The target is superoxide dismutase [Cu-Zn] from Chitinophagaceae.

Target sequence: MRISSFKTTLLGMILVPAGLLTACGNSEGNGGTGASDTAALSTTPMTTDTGTGMTGGNGAGGAQAVLSGTKADTTLSGTARFMEAGGRVTMNLDISVPKMANQTVAVHIHEHGDCGEMGNGAHGHWNPTKEPHGKWGEGQFHRGDIGNVTLDASGKGTLQLDTDLWSISNTDSTRNILNRAIIVHGGKDDFQTQPTGGAGSRIGCGVIAKM

Starting nanobody, numbered sequentially along the chain: QVQLQESGGGLVAAGGSLRLSCAASGNTSSIIAMGWYRQAPGKERELVASIFTTGFAYYADSVKGRFTISRDNAKNTVYLAMASLKPEDTAVYYCAAIRAGRGIIGVQDEANYAYWGQGTQVTVSS

A model of the two together, with the target as the first chain:
């Protein structure tokens, strides 16, 4: 008795990805300028069955970054979901990078909510308090220094972080995470090399937007 | 200075249900998450589920779809509703809580849990 019978794949997969409207719901002219290809989201989900989602938890303080690969041949997807309550923010990160199964990648918040130029539009690490790069919770670290995620045998990884150093509703720019970018790097964070932890190239990006 | 008190354990037949409760007292404003660990005989203690004060919940893969964690903030109490119980769910279940600090990464890291209850036995008979 072997697990090999699990290869369900491949077949007439149902096919109709009903929820596909959104991406398209974003019309090009929505805010882009010139050759910009903003991942602007128009109208769709907020207006439909996610109507309950926008009020999810009557959550008063939700945000999300939808993650995509920064290069055409990088198969990366995922979400970083954020909830705020009582002066704290909890992040739940889910990523999938099938080609990097069993490897470790670094994840950071970068200062600029722009995934253009293969993630370079996000500029450097979000470091509003001008601290050295480090390991979250140990001595000094950037407010964007989330850290490492180890991917399982299918290339999936998850991570949770809870902190009072972030904010969604508060206008304090040293805490507010909106319109910043989540960057997934192709290497590990060594927690010491300045200013980036030696994490390597940007392989995934998503802009943190209020839900 | 936080005390955690579990209740609701017992003996149940396979396929049955139980609901565990954990009440926190003392300086509960310092708690940012509460959850449940379990330890079966001869095994290491493992995380079952945890819930943050912000509402995010985490579940171990072995219990997803069968267990539900919830929180009553007014009572400083978390609950673990356990359904479709299997003999391998037999263990001592411990309530545990994470203290506020500069933040935590990884709800699965046992070192993040500063407070622990005494445990309640759950036995699932086959």
């Amino acid at each position: 008795m072997r697990i090999s019978s699990f290869k369900t794949t491949l077949l007439g997969m149902i096919l109709v990805p009903a929820g596909l409207l959104t991406a398209c719901g974003n019309s090009e002219g929505n805010g882009g300028t010139g050759a910009s290809d903003t991942a602007a989201l128009s109208t769709t989900p907020m207006t439909t069955d996610t109507g309950t989602g926008m009020t999810g938890g009557n959550g008063a303080g939700g945000a999300q970054a939808v993650l995509s690969g920064t290069k055409a041949d990088t198969t990366l997807s995922g979400t970083a979901r954020f909830m705020e309550a009582g002066g704290r923010v909890t992040m739940n990160l889910d990523i999938s990078v099938p080609k990097m199964a069993n490897q470790t990648v670094a994840v950071h918040i970068h200062e600029h909510g722009d995934c253009g130029e293969m993630g370079n539009g996000a500029h450097g690490h979000w470091n509003p308090t001008k601290e050295p790069h480090g390991k979250w919770g140990e001595g000094q670290f950037h407010r964007g220094d989330i850290g490492n995620v180890t991917l399982d045998a299918s290339g999936k990884g998850t991570l949770q972080l809870d902190t009072d150093l972030w904010s969604i509703s508060n206008t304090d720019s040293t805490r507010n995470i909106l319109n910043r970018a989540i960057i997934v790097h192709g290497g590990k964070d060594d927690f010491q090399t300045q200013p980036t932890g030696g994490a390597g190239s940007r392989i995934g990006c998503g802009v943190i937007a209020k839900m | 200075q936080v005390q955690l008190q579990e209740s609701g354990g017992g003996l149940v037949a396979a396929g049955g249900s139980l609901r565990l409760s954990c009440a926190a007292s003392g300086n509960t404003s310092s708690i940012i998450a509460m959850g449940w660990y379990r330890q079966a005989p001869g095994k290491e203690r493992e995380l079952v589920a945890s819930i943050f004060t912000t509402g995010f919940a985490y579940y171990a893969d072995s219990v997803k779809g069968r267990f539900t964690i919830s929180r009553d903030n007014a009572k400083n109490t978390v609950y673990l509703a356990m359904a479709s119980l299997k003999p391998e769910d037999t263990a001592v279940y411990y309530c545990a809580a994470i203290r506020a600090g500069r933040g935590i990464i990884g709800v699965q890291d046992e070192a993040n849990y500063a407070y622990w209850g005494q445990g309640t036995q759950v036995t699932v008979s086959s």

All structures and binding outcomes here are computed predictions, with no measurements behind them.

## Variant 1: F52R

F52R, in the binder's CDR2, ranks far lower than the starting design. Phe52 rests against the target's Thr90, Gln160 and Asp162, whereas the arginine variant cannot be placed reliably on the target. Although an acidic neighbour might seem to invite a positive charge, the flat ring probably suits these strand residues better than a flexible, strongly hydrated side chain. Phe52 stays.

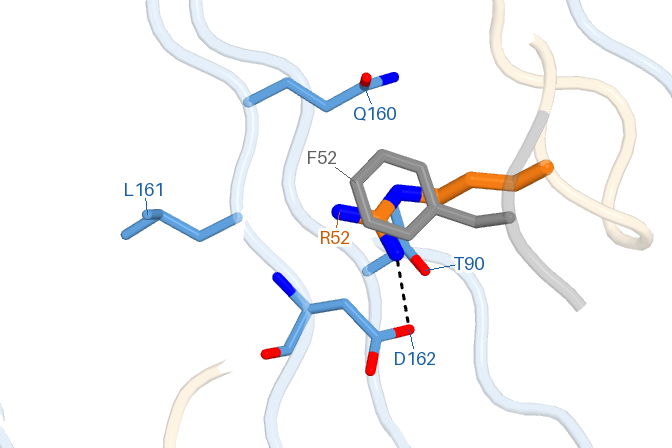
F52R beside target Thr90, Gln160 and Asp162, with the old side chain gray, the new one orange and the target's residues blue. In every panel, a dashed line is a polar contact in that particular model; only those that persist from model to model count as bonds in the text.

## Variant 2: I105F

In CDR3, I105F is predicted to boost binding and becomes the running best. Like the isoleucine, Phe105 lies against the target's Trp136, Leu159 and Leu161, and its larger ring may cover this hydrophobic patch more fully. The binder also shifts, bringing its Arg102 against target Leu165 and drawing its Val107 away from target Gln160.

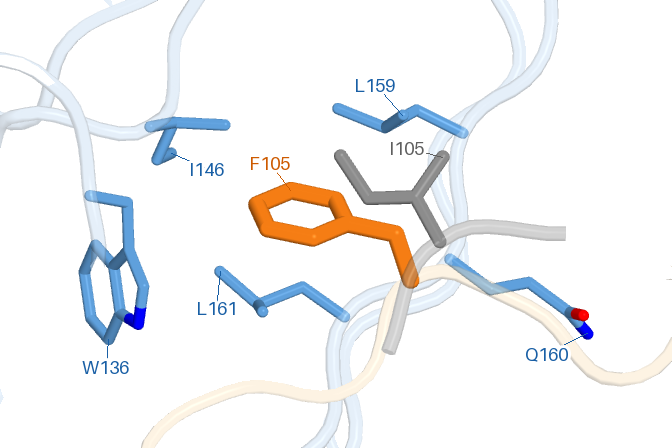
I105F near target Trp136, Leu159 and Leu161, with the old binder overlaid on the new pose.

## Variant 3: T54R

The CDR2 substitution T54R is predicted to diminish binding sharply. Thr54 sits among the target's Met83, Glu84, Ala85 and Thr90 and forms a hydrogen bond to Thr90. With arginine, no dependable model of the complex emerges. The site probably suits a short polar side chain, and the nearby glutamate is not enough to make arginine a good replacement. Thr54 is retained.

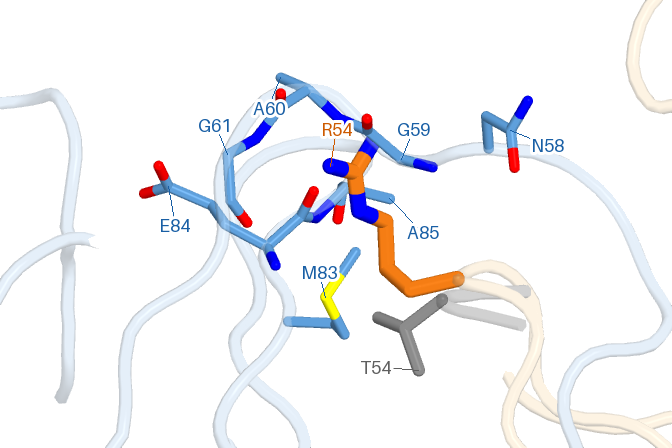
T54R near target Met83, Glu84 and Ala85, with the variant overlaid on the earlier design's pose.

## Variant 4: G106N

G106N, in CDR3, ranks higher, making I105F+G106N the running best. Gly106 forms a backbone hydrogen bond with target Gln160, while Asn106 only grazes the target's Thr158 and Gln160, so the new side chain's contacts do not explain the gain.

The benefit may come from the way the binder resettles. Its Ile104 gains contact with target Ile146, and its Thr54 exchanges target Ala85 for Arg88 and Val89. Meanwhile, binder Ile32 leaves target Arg88, and binder Phe56 leaves target Arg81.

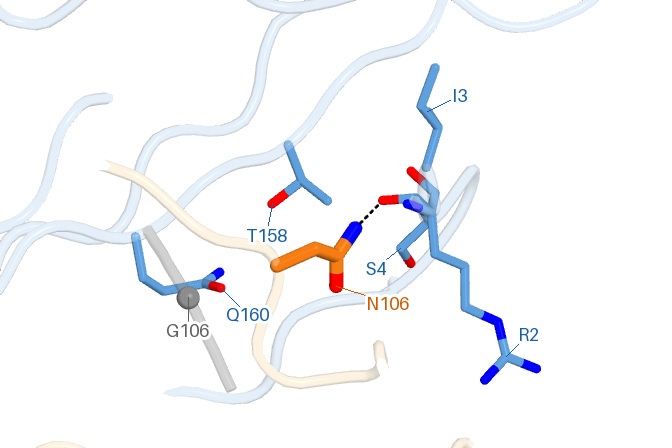
G106N near target Thr158 and Gln160, with the old binder overlaid on the new pose.

## Variant 5: Y58Q

With Y58Q in CDR2, the design ranks far lower than the running best. Tyr58 only brushes target Thr52. Gln58 forms a hydrogen bond to target Asn92, but the binder adopts a different orientation. A new hydrogen bond need not be a net gain, since its partners give up bonds to water and the rest of the interface may have to move. Tyr58 stays.

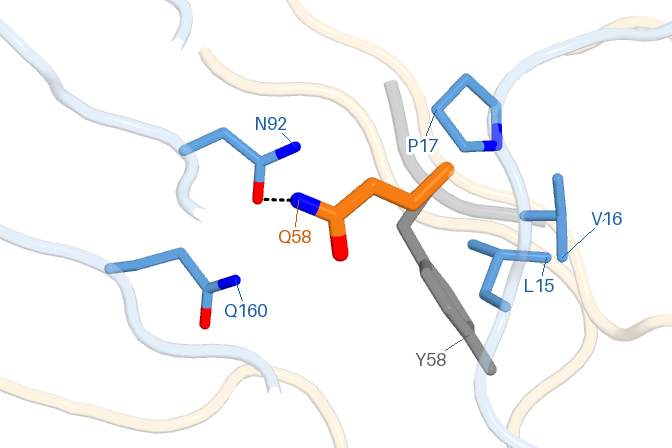
Y58Q near target Asn92 and Gln160, with the old binder overlaid on the new pose.

## Variant 6: F56Y

F56Y, also in CDR2, leaves predicted binding about the same. Phe56 contacts the target's Thr52, Thr90 and Asn92. After a shift of the binder, Tyr56 keeps the latter two, exchanges Thr52 for Met83 and adds a hydrogen bond to Asn92. Either aromatic ring appears to serve on this partly polar surface, and the running best keeps Phe56.

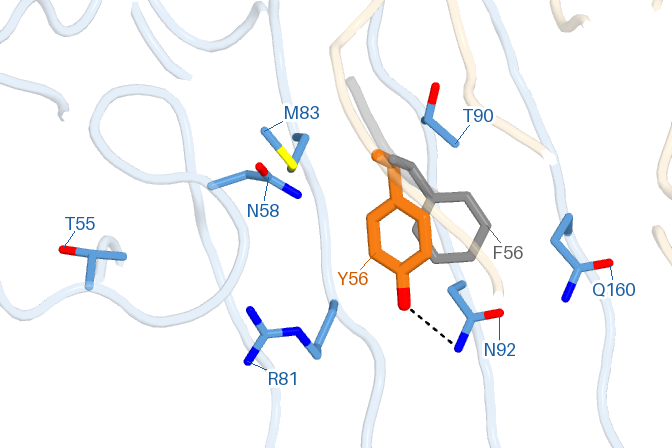
F56Y beside target Met83, Thr90 and Asn92.

## Variant 7: G55P

G55P, in CDR2, is predicted to diminish binding greatly. Gly55 makes only glancing contact with the target's Thr55 and Met83. Pro55 has no lasting contact, and the binder docks differently. Glycine permits backbone angles that proline cannot adopt, so the substitution may distort the turn that presents the binder's Thr54 and Phe56. Gly55 is kept.

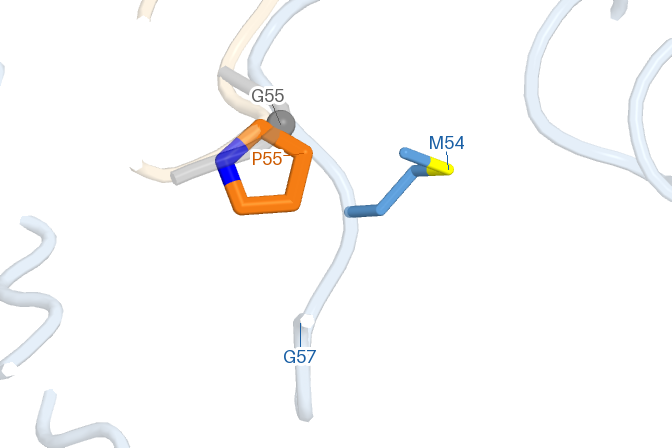
G55P near target Met54 and Gly57, with the old binder overlaid on the new pose.

## Variant 8: Y58N

Y58N ranks far lower and is set aside. Asn58 replaces the tyrosine's light contact with target Thr52 by a hydrogen bond to target Asn92. As the binder shifts, its Phe56 gains target Arg81 and Phe82, while its Thr54 loses target Val89. Both amides tried at position 58 find the same partner and fare poorly, suggesting that the aromatic ring matters more than its sparse contact implies.

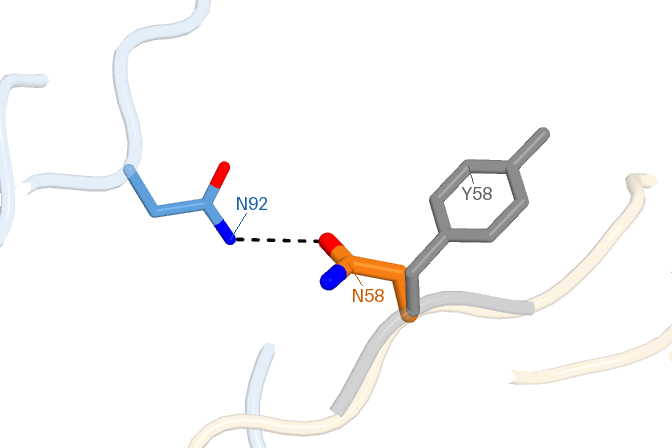
Y58N near target Asn92, with the old binder overlaid on the new pose.

## Variant 9: G103I

The CDR3 substitution G103I is predicted to diminish binding severely. Gly103 skims the target's Trp136, Gln160 and Leu161, and Ile103 likewise only skims Trp136, Leu161 and Asp162. Elsewhere, binder Phe105 gains target Leu161, and binder Thr54 trades target Val89 for Ala85. These changes hardly account for the loss, which may reflect a branched side chain restricting the loop's backbone. Gly103 remains.

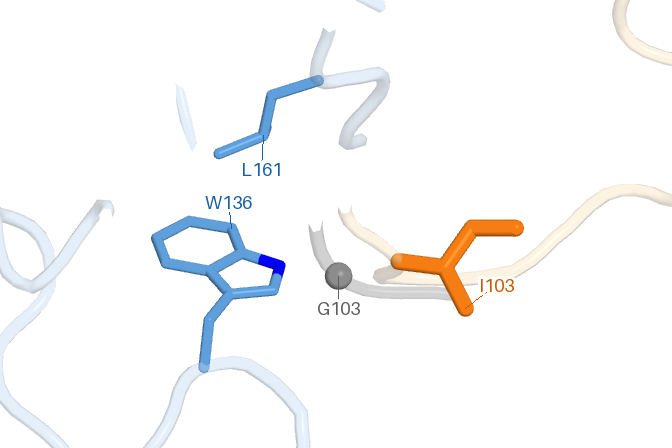
G103I beside target Trp136 and Leu161.

## Variant 10: F105Q

F105Q, in CDR3, ranks far lower. In the running best, which now includes G106N, Phe105 lies against target Gln160 and pairs with it through a backbone hydrogen bond. Gln105 instead bonds to the backbone of target Ile146 and contacts target Leu161.

The binder shifts and gains some contacts, but its Phe52 loses target Thr90 and Gln160, and its Ile104 loses target Ile146. The amide may draw CDR3 out of alignment at the expense of packing in both loops. Phe105 stays.

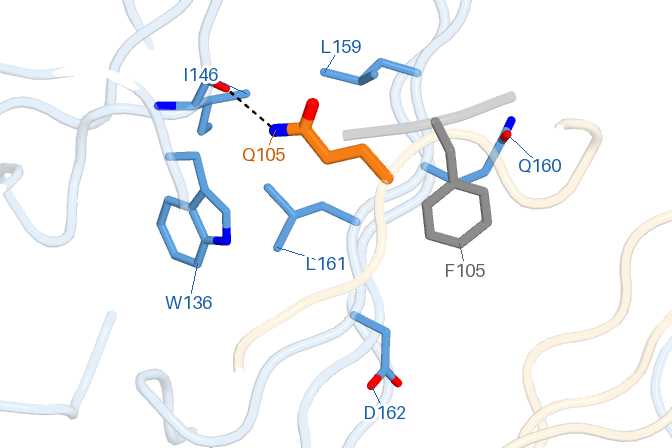
F105Q beside target Ile146, Gln160 and Leu161.

## Variant 11: D109M

D109M, further along CDR3, ranks about level with the running best and is not carried forward. Neither aspartate nor methionine holds a contact with the target. Binder Phe56 gains target Arg81, while binder Phe52 loses target Asp162. Exchanging a charge for a hydrophobic group with so little effect is consistent with a position outside the interface.

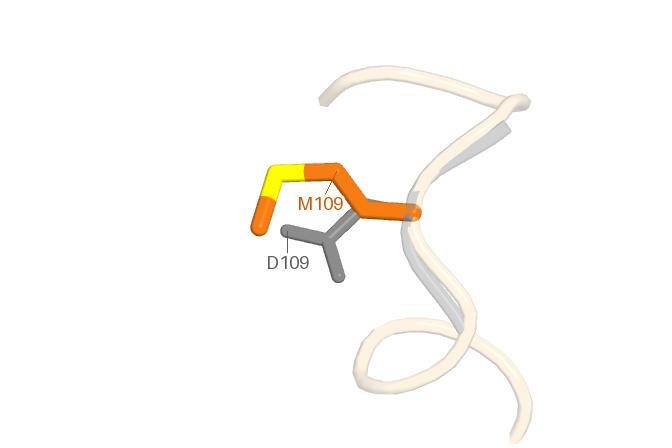
D109M with the old binder overlaid on the new pose and no target residue close enough to be drawn.

## Variant 12: F105N

F105N is predicted to diminish binding by a wide margin. The side-chain and backbone contacts between Phe105 and target Gln160 give way to a hydrogen bond from Asn105 to target Asp162, in a different binding arrangement. As with glutamine, the polar side chain finds a new partner, apparently at the cost of the loop's alignment with the target strand. Phe105 is retained.

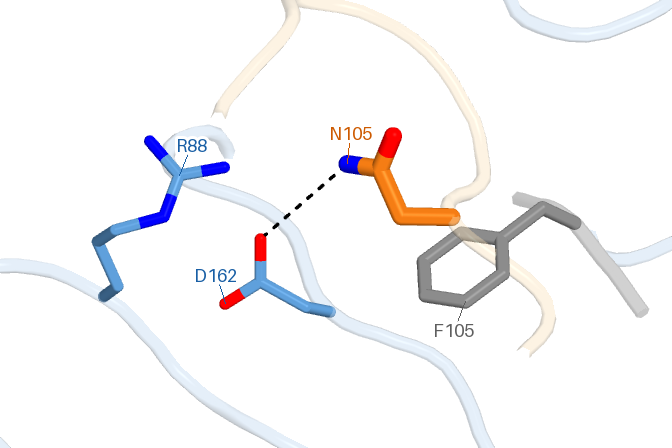
F105N near target Arg88 and Asp162, with the old binder overlaid on the new pose.

## Variant 13: Q108N

Shortening a CDR3 side chain with Q108N gives a design that ranks lower, so Gln108 stays. Neither residue makes a persistent contact with the target, although the binder shifts and its Phe52 loses target Asp162. The contacts offer no clear explanation, but an indirect effect on loop shape is possible.

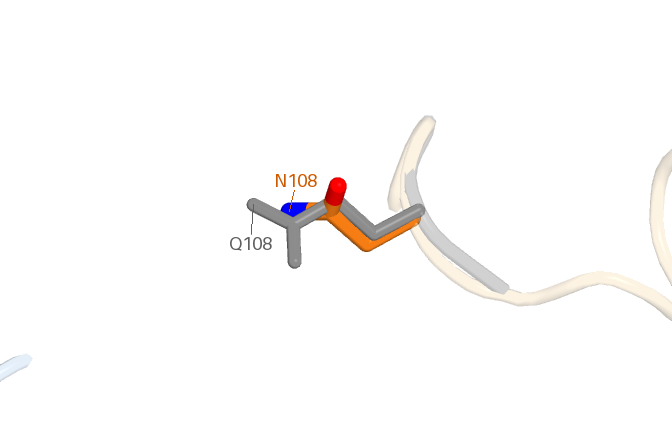
Q108N with the old binder overlaid on the new pose and no target residue near enough to be drawn.

## Variant 14: I104P

I104P, in CDR3, is predicted to boost binding, and I104P+I105F+G106N becomes the running best. Ile104 contacts the target's Ile146, Gly147, Asn148, Leu159 and Leu161. Pro104 keeps the leucines and exchanges the others for Trp136. Proline often sits well against aromatic rings, and its restricted backbone may also hold CDR3 in a suitable shape.

The accompanying shift reaches CDR2. Binder Phe52 gains target Met54 while losing Asp162, and binder Phe56 gains target Thr55 and Gly56.

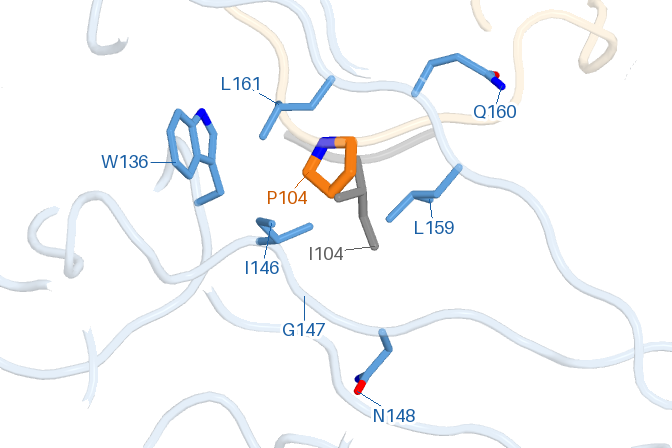
I104P beside target Trp136, Ile146, Leu159 and Leu161.

## Variant 15: G103I

G103I, now made next to Pro104, ranks far lower than the running best. Gly103 lightly touches the target's Trp136 and Leu161, whereas Ile103 brushes only Trp136. A new hydrogen bond from the backbone of binder Arg102 to target Trp136 does not compensate. The same result in two backgrounds supports the inference that glycine's small size or flexibility matters here, and Gly103 is kept.

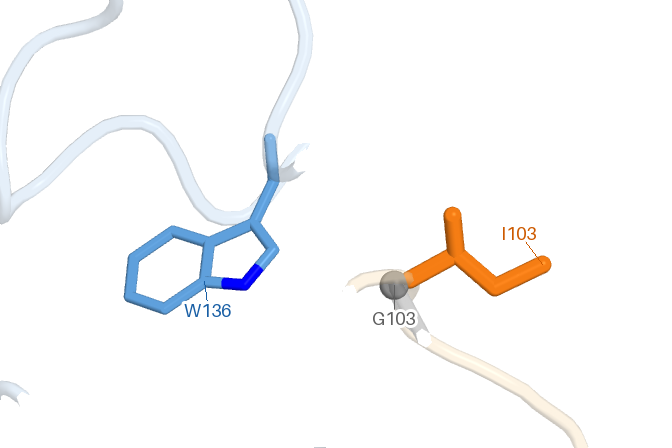
G103I near target Trp136, with the old binder overlaid on the new pose.

## Variant 16: F52L

In CDR2, F52L is predicted to diminish binding. Phe52 spans the target's Met54, Thr90 and Gln160, but Leu52 reaches only Gln160, and the binder sits differently. Hydrophobicity alone seems insufficient. Together with F52R, this suggests that a broad ring is useful for bridging neighbouring parts of the target. Phe52 stays.

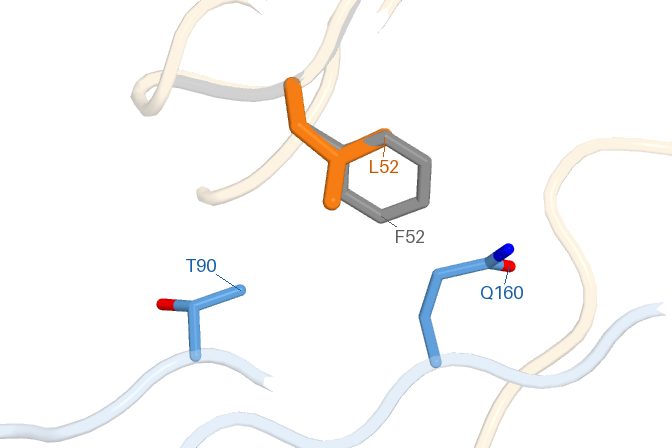
F52L near target Thr90 and Gln160, with the old binder overlaid on the new pose.

## Variant 17: P104F

With P104F in CDR3, the design ranks far lower. Phe104 keeps the proline's contacts with target Trp136, Leu159 and Leu161 and adds Met91, Ile146 and Trp166, but the binder takes up a different orientation. Accommodating the large ring may compromise the rest of the interface, so more contact at one residue need not improve the whole. Pro104 remains.

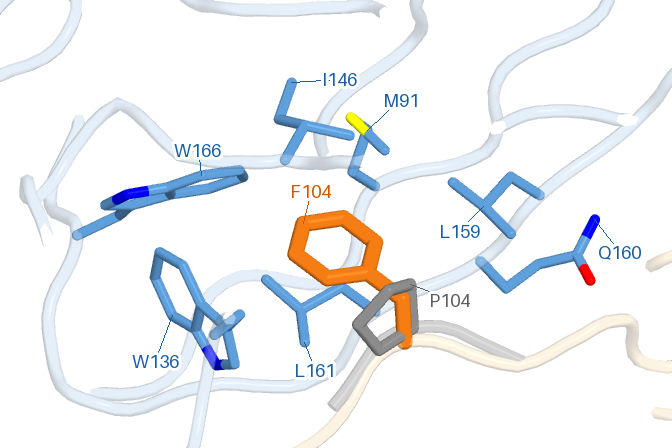
P104F beside target Met91, Trp136, Ile146, Leu159, Leu161 and Trp166.

## Variant 18: F105I

F105I, which restores the starting residue, ranks lower. Ile105 keeps both the backbone hydrogen bond and the side-chain contact with target Gln160, yet the overall docking differs. The local contacts therefore do not explain the loss, though the larger ring may steady the binder better. Isoleucine costs less than either amide did in the earlier background, consistent with a preference for a nonpolar side chain. Phe105 is kept.

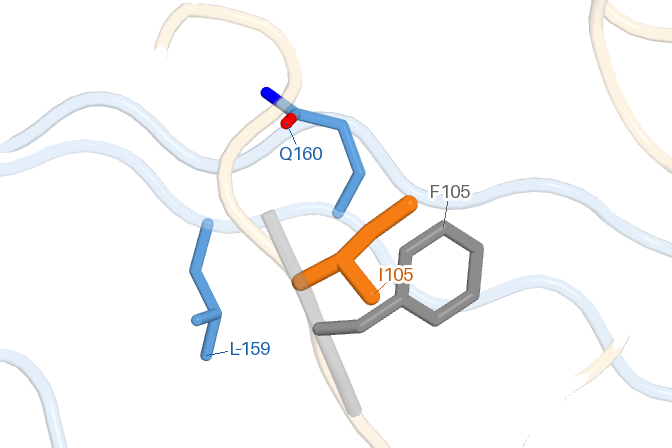
F105I beside target Leu159 and Gln160.

## The resulting design

The overall best is I104P+I105F+G106N, which ranks far higher than the starting design and has a confidently predicted interface.

Final sequence: QVQLQESGGGLVAAGGSLRLSCAASGNTSSIIAMGWYRQAPGKERELVASIFTTGFAYYADSVKGRFTISRDNAKNTVYLAMASLKPEDTAVYYCAAIRAGRGPFNVQDEANYAYWGQGTQVTVSS

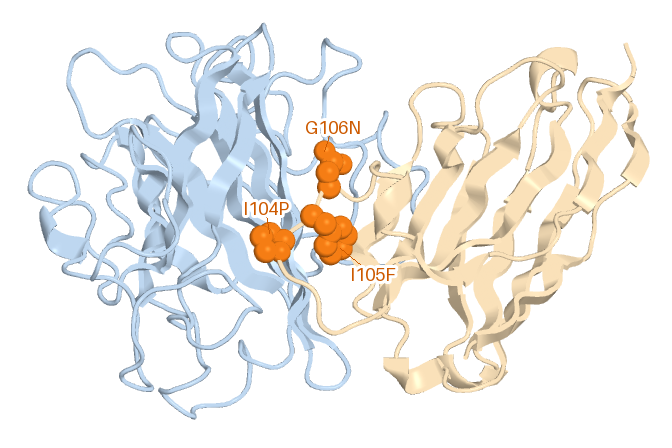
The whole final complex, with the target pale blue, the binder pale orange and the side chains of I104P+I105F+G106N as orange spheres.

## What this target wants from a binder

The predictions favor a CDR3 that follows the target strand around Gln160 and covers the adjacent hydrophobic patch. A compact proline at binder position 104 meets target Trp136, Leu159 and Leu161. The binder's aromatic Phe105 and its Val107 lie against target Gln160 and bond to it through their backbones. Binder Gly103, Asn106 and Gln108 are preferred over the alternatives tried despite little or no contact, perhaps because they shape the loop.

In CDR2, the predictions favor phenylalanine at 52 over target Thr90 and Gln160, a small hydrogen-bonding threonine at 54, glycine at 55, an aromatic ring at 56 and tyrosine at 58. In the final model, binder Tyr58 lies along target Thr52, Gly53 and Met54, while the backbones of binder Ala57 and Tyr59 pair with target Thr55 and Gly53, respectively.

The predictions argue against arginine at binder positions 52 and 54, smaller aliphatic replacements for Phe52 and Phe105, proline at 55, isoleucine at 103 and a bulky ring at 104. They also disfavor amides at 58 and 105, even where these form new hydrogen bonds.